User: The target is a DUF86 domain-containing protein from Actinomycetes.

Target sequence: MTDDARVSRVLDDVKQFARTAERIVGRGREAFVDPDDDIVRRAGRSVIIDVSAAVDRLPDDFRARFPDVPWRDIRDTRNYVAHQYDGVRDDLIWSTLTSHLPALVRRLCDS

Starting binder sequence: MKEEREKLKEKARVALKILKKIKKELEGVDDLAFNWGLDLIIHLFELGIESDDEETEYWFNTGFDHAEWLFKEAKKLKKERKEKQ

This is the structural model for those sequences.
């Protein structure tokens, strides 16, 4: 697989993950933080893991062209959400899905 | 140790107030690294405040490390931008 084909496939994957995130967020904040039902939160965590794995497949020279993308913070967000602490971890997942992931897609796919 | 933790938490609460004000004042800024990094620092400090054990220092130190890293990346990007001009 060529580097251009790999980049294209990864960016398509990230866009699809962002669409999944929109559906998760669309269930509403109340569903996301429901103490009796963690399905929506687990789905959100899974999206963050998938995004991190996808961008890890990008060639180094591609990532070097985007020094304004916080590649380390993307990986570290994935690592922090894997540890089970209530409340604060949920807020990080939520802000990543609602704000940071859409901005990442705009930066990588719209420029 | 317990006293030391509460002292750190008090300082973190002051820092959080400032960081959250910065986030609100700059919510229109379209800078991906800044927005993501600031959220991470805020959430790491909140983890430290909510902890009741030895993890308090871990979360605060991790948040400090992220702040240092973000500052280093900002300096690197500024230098690279200047060299392109």
């Amino acid at each position: 697989m060529t580097d251009d084909a790999r980049v294209s496939r990864v960016l398509d994957d990230v866009k699809q993950f962002a669409r999944t995130a929109e559906r998760i967020v669309g269930r509403g904040r109340e569903a996301f933080v429901d103490p009796d039902d963690d399905i929506v939160r687990r789905a959100g965590r899974s999206v963050i893991i998938d995004v991190s794995a996808a961008v890890d497949r990008l060639p180094d020279d591609f990532r070097a062209r985007f020094p304004d993308v916080p590649w380390r913070d993307i990986r570290d967000t994935r690592n922090y959400v894997a540890h089970q602490y209530d409340g604060v971890r949920d807020d990080l997942i939520w802000s990543t899905l609602t704000s940071h992931l859409p901005a990442l897609v705009r930066r990588l796919c719209d420029s | 140790m317990k006293e030391e933790r509460e002292k750190l938490k008090e300082k973190a609460r002051v820092a959080l107030k400032i960081l959250k004000k910065i986030k609100k004042e700059l919510e229109g800024v379209d800078d991906l690294a800044f927005n993501w990094g600031l959220d991470l620092i805020i959430h790491l400090f909140e983890l430290g405040i909510e902890s009741d054990d030895e993890e308090t220092e871990y979360w605060f130190n991790t948040g400090f490390d992220h702040a240092e890293w973000l500052f280093k990346e900002a300096k690197k990007l500024k230098k690279e931008r200047k060299e392109k001009q």

Reply: All the structures and effects on binding described here come from computer prediction, not laboratory measurement.

User: What does His66→Tyr do to the binder's affinity for the target?

Reply: It lowers the predicted affinity, so the starting design stays. His66, on the binder's third helix, hydrogen-bonds to the target's Asp73, Asp76 and Tyr80. Tyrosine gives these up to lie against the target's Arg72 and bond with it, which appears a poor exchange for engaging the aspartates.

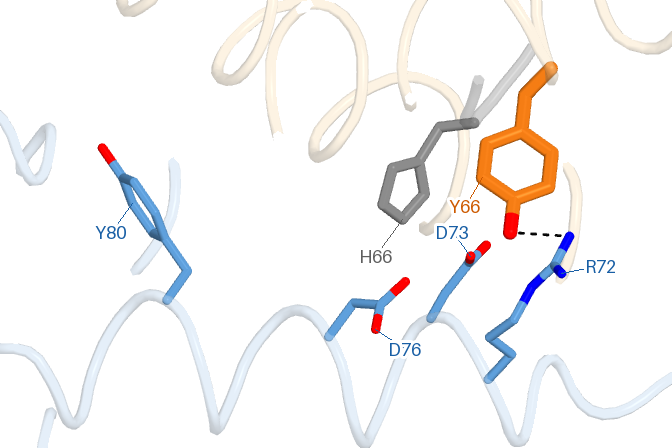
His66→Tyr near the target's Arg72, Asp73, Asp76 and Tyr80, with the old side chain gray, the new one orange and target residues blue. These views use one predicted model apiece and draw its polar contacts as dashes; the discussion ignores those that don't recur across predictions.

User: If Leu40→Ile + Trp69→Tyr were made, would binding suffer?

Reply: No, it is predicted to hold steady, and the pair is not kept. Leu40, on the binder's second helix, touches the target's Asp73, Thr77, Tyr80 and Leu92, while isoleucine reaches only Asp73. On the third helix, Trp69 grazes the target's Arg72 and Asp73, and tyrosine settles against Arg72. The binder's Glu46 also gains a salt bridge to the target's Arg89, so gains and losses may cancel.

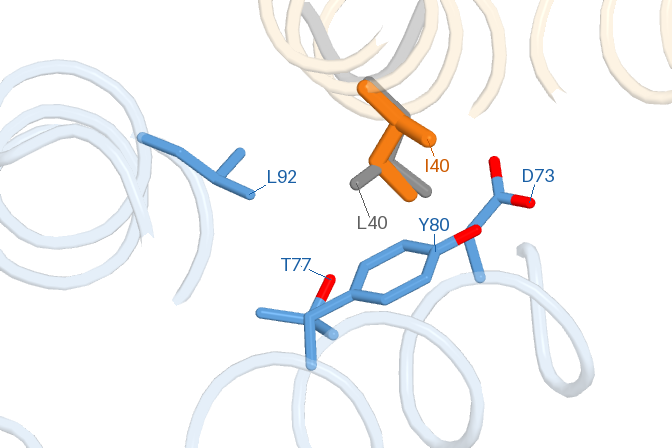
Leu40→Ile with the target's Asp73, Thr77, Tyr80 and Leu92.

User: How does the Leu40→Tyr variant stack up against the best design so far?

Reply: Behind it on predicted binding. Tyrosine keeps the target's Thr77 and Tyr80 but trades Asp73 and Leu92 for Asp76, and the binder's His66 loses its hydrogen bond to that same Asp76. The larger ring may be crowding a useful polar contact.

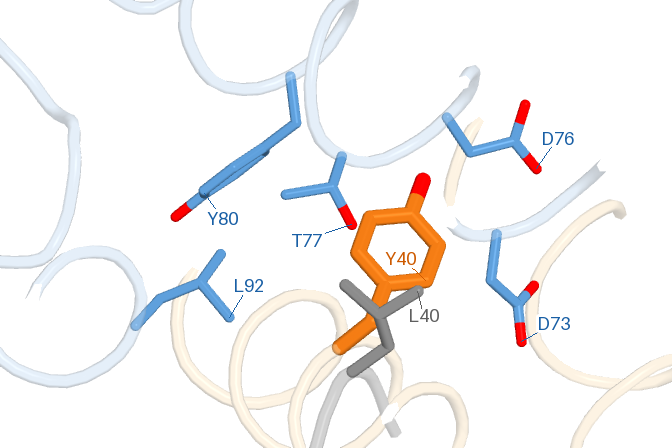
Leu40→Tyr among the target's Asp73, Asp76, Thr77, Tyr80 and Leu92.

User: Leu32→Ser would impair recognition of the target. True?

Reply: True, predicted recognition is badly impaired. Leu32, on the binder's second helix, nestles into a hydrophobic patch formed by the target's Val69, Pro70, Ala103 and Leu104. Serine touches only Ala103 and is probably too small and polar to cover that surface.

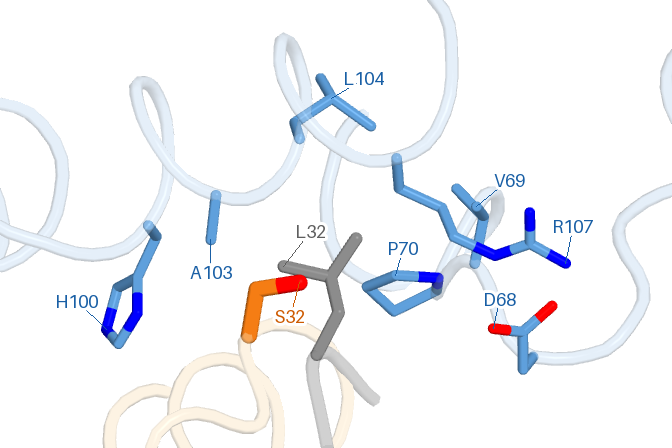
Leu32→Ser beside the target's Val69, Pro70, Ala103 and Leu104.

User: What does Glu55→Asp do to affinity?

Reply: Nothing meaningful in the prediction, and it is not adopted. Glu55, on the binder's third helix, leans on the target's Tyr85 and hydrogen-bonds to it. The shorter aspartate makes no lasting contact, which suggests that this interaction contributes little.

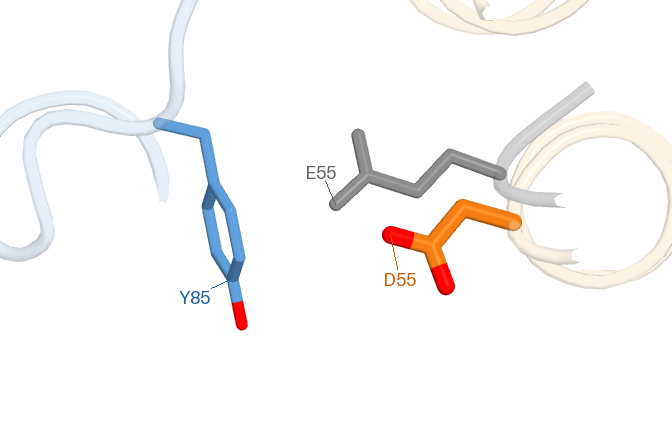
Glu55→Asp near the target's Tyr85.

User: If Ala33→Gly + Leu40→Tyr were made, would binding suffer?

Reply: Yes, predicted binding suffers greatly. The binder's Ala33 rests on the target's Pro70, whereas glycine makes a backbone-to-backbone hydrogen bond with Asp68. Tyr40 now touches the target's Asp76 and Leu92, leaving Asp73, Thr77 and Tyr80. The tyrosine alone was less damaging, so glycine seems to add to the cost, perhaps by removing a methyl contact and loosening the second helix.

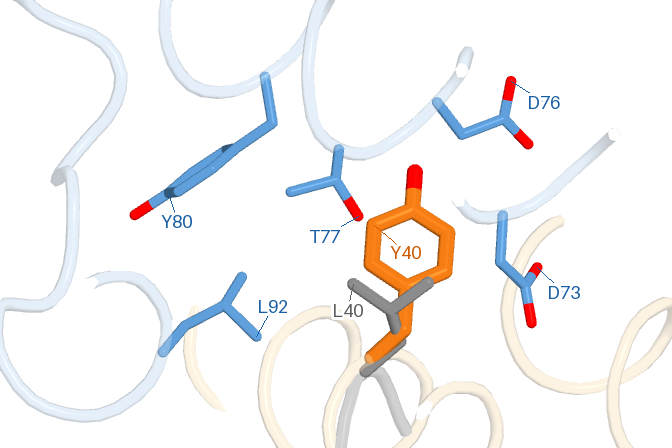
Leu40→Tyr in the paired variant, with the target's Asp73, Asp76, Thr77, Tyr80 and Leu92.

User: How does Leu32→Asp compare with the best design so far?

Reply: Far behind it on predicted binding. The modelled placement of the binder is too uncertain to read new contacts from. A likely cause is that a negative charge replaces leucine at the target's hydrophobic patch, where shedding its water would be costly.

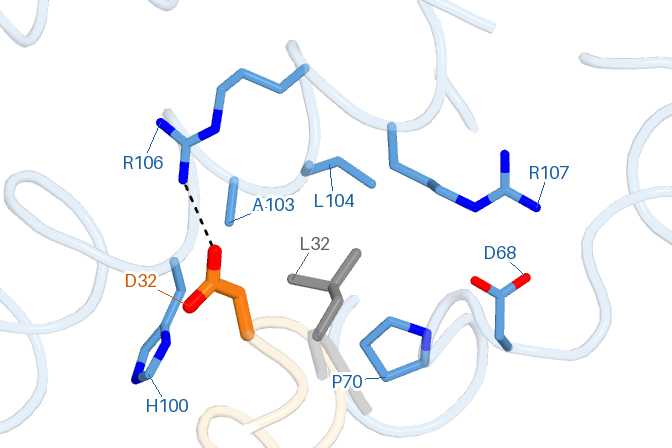
Leu32→Asp with the target's Asp68, Pro70, Ala103, Leu104 and nearby residues.

User: Glu80→Asp would impair recognition. True?

Reply: Not true; predicted recognition stays steady, and the edit is not kept. The binder's residue 80 lies on the third helix and has no persistent contact with the target as either acid.

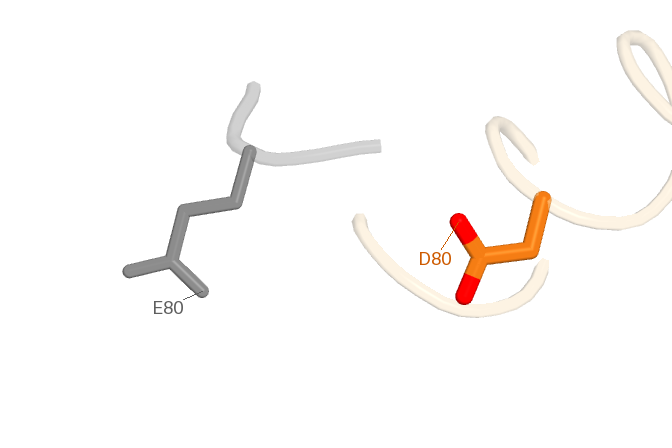
Glu80→Asp, with the old binder laid onto the new pose and no target residue close enough to draw.

User: What does Leu44→His do to affinity?

Reply: It sharply lowers the predicted affinity. Leu44, on the binder's second helix, sits against the target's Tyr80, and histidine does too. However, the binder's Thr62 loses its contact with that ring and His66 loses its hydrogen bond to it. Tyr80 may prefer a nonpolar neighbor here, though the contacts only partly explain so large a drop.

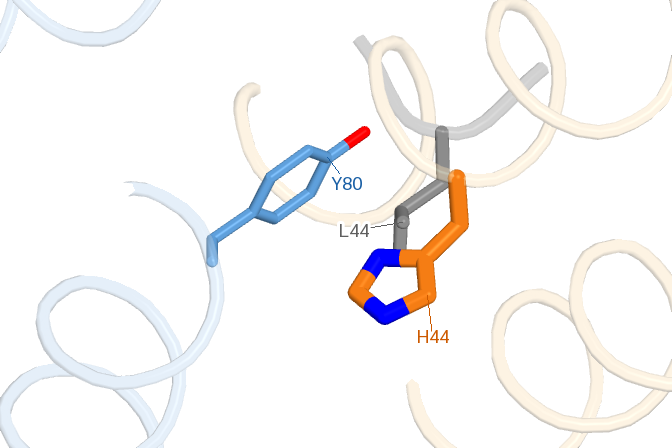
Leu44→His against the target's Tyr80.

User: If Ala33→Thr were made, would binding suffer?

Reply: No, it is expected to hold steady, so alanine stays. Threonine swaps alanine's contact with the target's Pro70 for a hydrogen bond to the backbone of Asp68. This spot beside a target loop apparently accepts either small side chain.

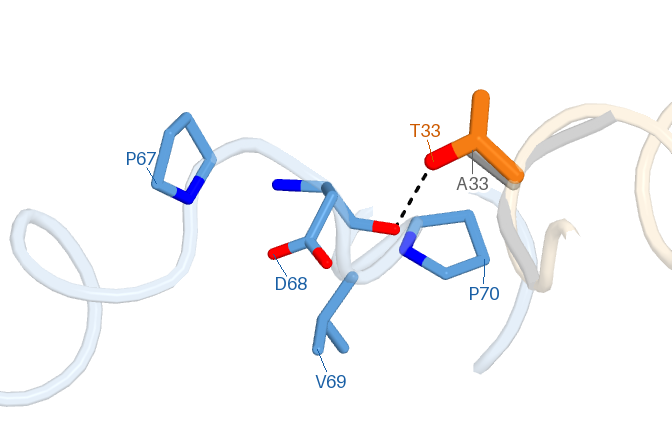
Ala33→Thr beside the target's Pro67, Asp68, Val69 and Pro70.

User: How does the Glu50→Asp variant stack up?

Reply: Roughly level on predicted binding, and it is not carried forward. Glu50, on the binder's second helix, touches the target's Val88, and aspartate falls short of it. An acid brushing a hydrophobic residue probably offers little to lose.

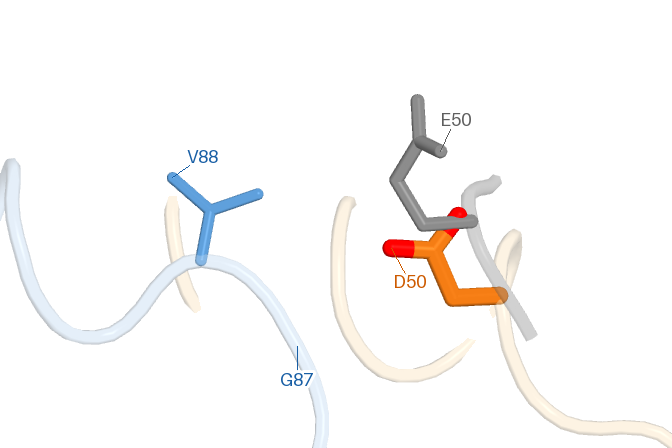
Glu50→Asp near the target's Gly87 and Val88.

User: Leu47→Tyr would impair recognition. True?

Reply: Not true; predicted recognition improves, and this becomes the best design so far. Leu47, on the binder's second helix, touches only the target's Val88, while tyrosine spreads across Tyr80, Tyr85, Val88 and Arg89. The binder also gains hydrogen bonds from the His43 backbone to the target's Tyr80 and from Glu55 to the target's His83, although Leu40 lets go of Tyr80 and Leu92. The broad ring seems to fill space that leucine left open.

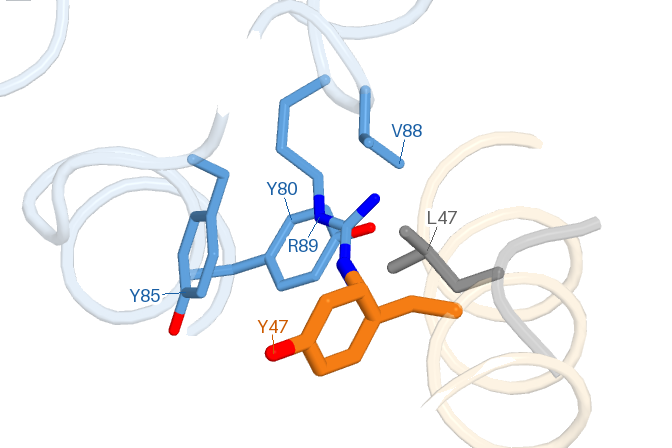
Leu47→Tyr among the target's Tyr80, Tyr85, Val88 and Arg89.

User: With Tyr47 in place, what does Leu32→Asn do to affinity?

Reply: It lowers the predicted affinity a great deal. Asparagine keeps the target's Pro70 and Ala103 but loses Val69 and Leu104. It is uncharged and close to leucine in size, so together with serine and aspartate it points to polarity as the problem at this patch.

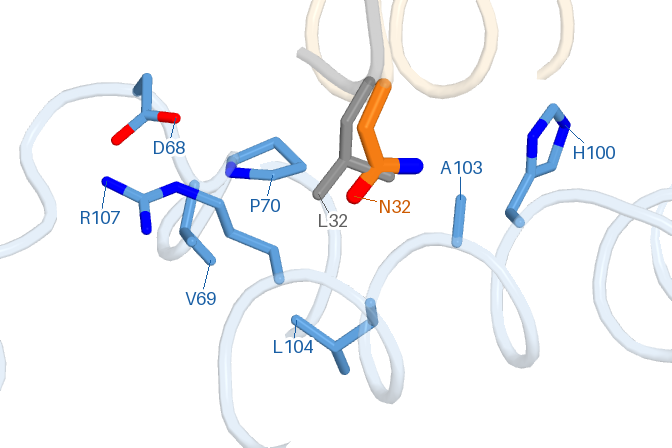
Leu32→Asn beside the target's Val69, Pro70, Ala103 and Leu104.

User: If Leu8→Met + His43→Ser were made, would binding suffer?

Reply: No, predicted binding improves, and both edits join the best design so far. Residue 8, on the binder's first helix, has no stable target contact before or after. His43, on the second helix, touches the target's Tyr80, Asp91 and Leu92. Serine drops Asp91, stays against the others and keeps the backbone bond to Tyr80, while adding hydrogen bonds to Tyr80 and the backbone of Val88. A small hydroxyl looks well suited there, but neither edit is tested alone, so the gain belongs to the pair.

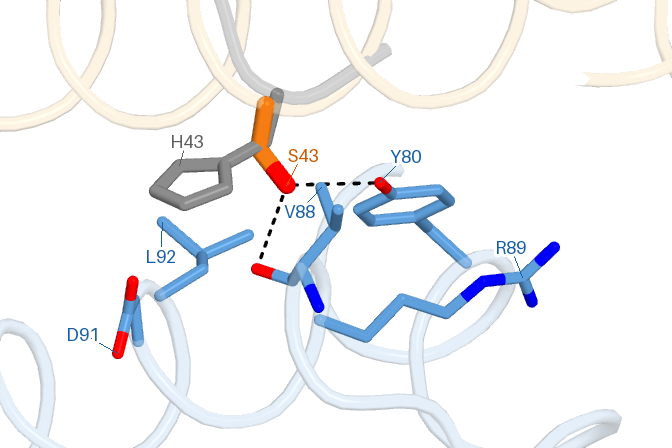
His43→Ser with the target's Tyr80, Val88, Arg89, Asp91 and Leu92.

User: How does Leu44→Gln compare with the best design so far?

Reply: Behind it on predicted binding. Glutamine still touches the target's Tyr80, but the binder's Tyr47 shifts from the target's Arg89 toward Gln84. A new salt bridge between the binder's Glu50 and Arg89 does not appear to compensate. As with histidine, a polar group seems a poorer partner for Tyr80 than leucine at this position.

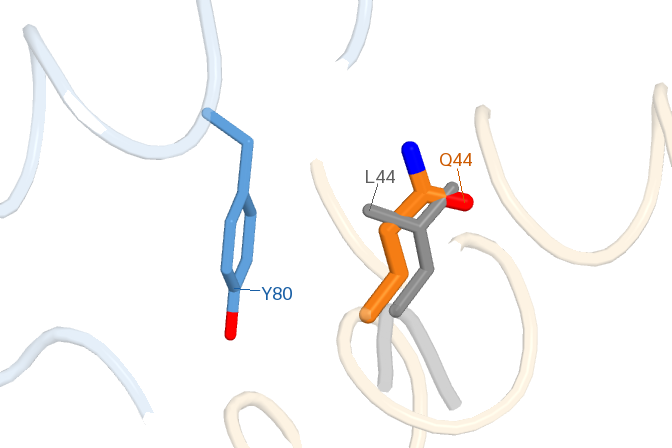
Leu44→Gln against the target's Tyr80.

User: Trp36→Asn + Tyr47→Trp would impair recognition. True?

Reply: True, predicted recognition is severely impaired, and the binder has no reliable modelled placement. Trp36, on the binder's second helix, had lain among the target's Pro70, Ile74, Thr96, His100 and Leu104 and hydrogen-bonded to Thr77. Tyr47 had rested on the target's Tyr80 and Arg89, bonding to the latter. Asparagine is unlikely to fill tryptophan's space, and Trp47 lacks tyrosine's hydroxyl, but their effects cannot be separated.

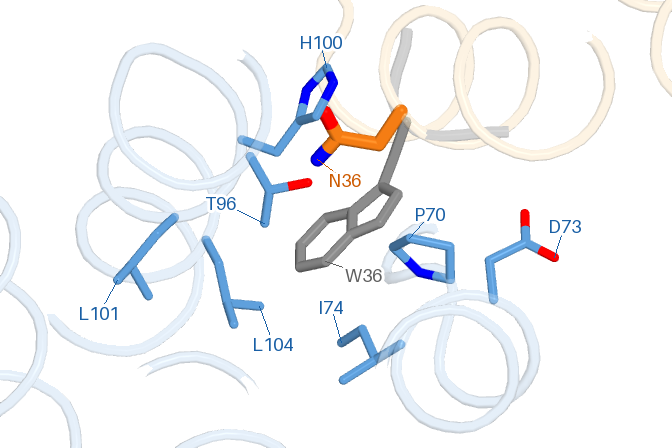
Trp36→Asn, with the variant laid onto the earlier design's pose, near the target's Pro70, Ile74, Thr96, His100 and Leu104.

User: What does Leu32→Phe + Leu44→Trp do to affinity?

Reply: The pair lowers predicted affinity steeply. Phe32 keeps leucine's partners in the target's hydrophobic patch and adds Arg107, while Trp44 still meets the target's Tyr80. Yet the binder's Ser43 no longer rests against Tyr80 and loses its backbone bond to it. The extra bulk may disturb how the second helix sits, though either ring could be responsible.

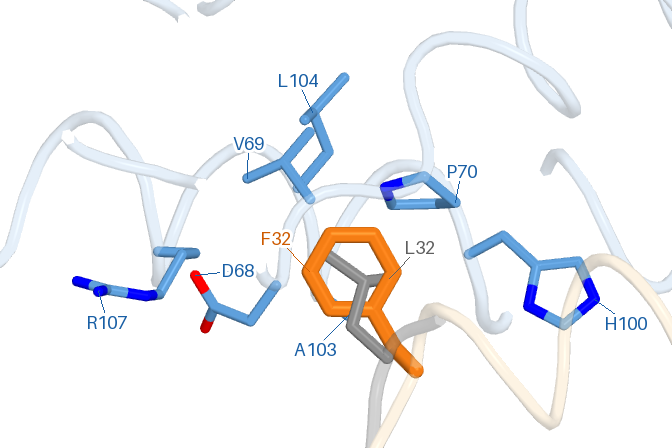
Leu32→Phe with the target's Val69, Pro70, Ala103, Leu104 and Arg107.

User: If Ser43→Phe were made, would binding suffer?

Reply: Yes, predicted binding suffers heavily. Phenylalanine touches the target's Tyr80, Val88, Arg89 and Leu92, but serine's hydrogen bonds are gone, and the binder's Tyr47 loses its seat on Tyr80 and Arg89. Positions 43 and 47 are a helical turn apart, so their rings probably compete for the same surface.

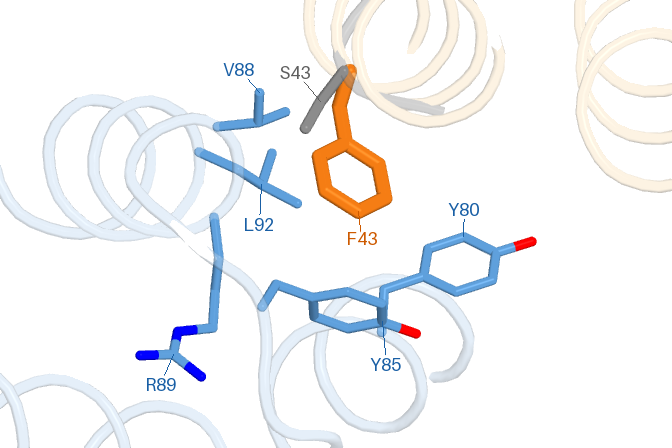
Ser43→Phe among the target's Tyr80, Tyr85, Val88, Arg89 and Leu92.

User: How does the His66→Lys variant stack up against the best design so far?

Reply: Ahead of it on predicted binding, so the edit is kept. In that design, the binder's His66 touches the target's Arg72 and hydrogen-bonds to Asp73 and Asp76. Lysine leaves Arg72, lies along the aspartates and forms salt bridges with them. Its full positive charge likely suits this acidic site better than mostly neutral histidine, which also fits the decline when tyrosine turned away from these aspartates.

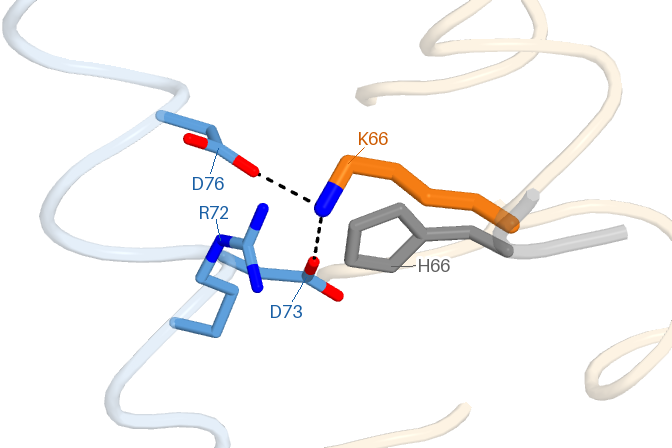
His66→Lys with the target's Arg72, Asp73 and Asp76.

User: Which design is best overall?

Reply: The one carrying Leu8→Met + His43→Ser + Leu47→Tyr + His66→Lys. Its predicted binding is far better than the starting design's, and its interface is modelled with confidence.

Final binder sequence: MKEEREKMKEKARVALKILKKIKKELEGVDDLAFNWGLDLIISLFEYGIESDDEETEYWFNTGFDKAEWLFKEAKKLKKERKEKQ

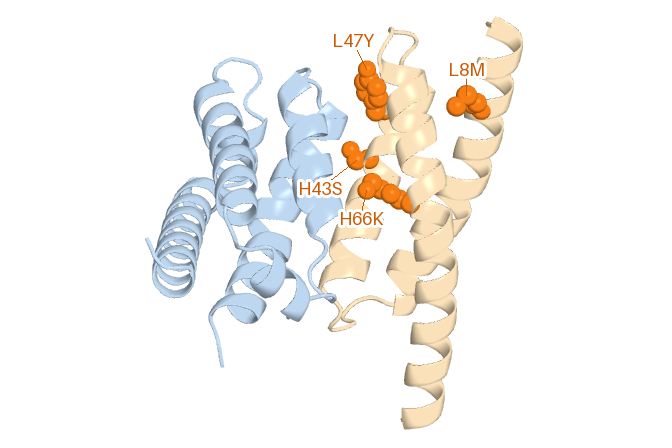
The whole final complex, with the target pale blue, the binder pale orange and the side chains that differ from the start as orange spheres.

User: What does this target want from a binder?

Reply: The predictions favor a second helix that carries most of the interface. At one end, they favor leucine at binder position 32, covering the target's Val69, Pro70, Ala103 and Leu104. Trp36 fills the adjoining surface and is worth keeping, though it was only replaced as part of a pair.

Around the target's Tyr80, they favor leucine at binder position 44 and tyrosine at 47, which also reaches the target's Arg89. Beside them, position 43 appears to suit a small hydrogen-bonding residue such as serine. On the third helix, they favor a positive lysine at 66, facing the target's Asp73 and Asp76.

There is latitude for threonine at binder position 33 and for shorter acids at 50, 55 and 80. The predictions argue against polar or charged residues at 32, histidine or glutamine at 44, tyrosine at 40 or 66, and phenylalanine at 43 next to Tyr47. Glycine at 33 and large rings at 32 and 44 also look risky, on the evidence of paired edits only.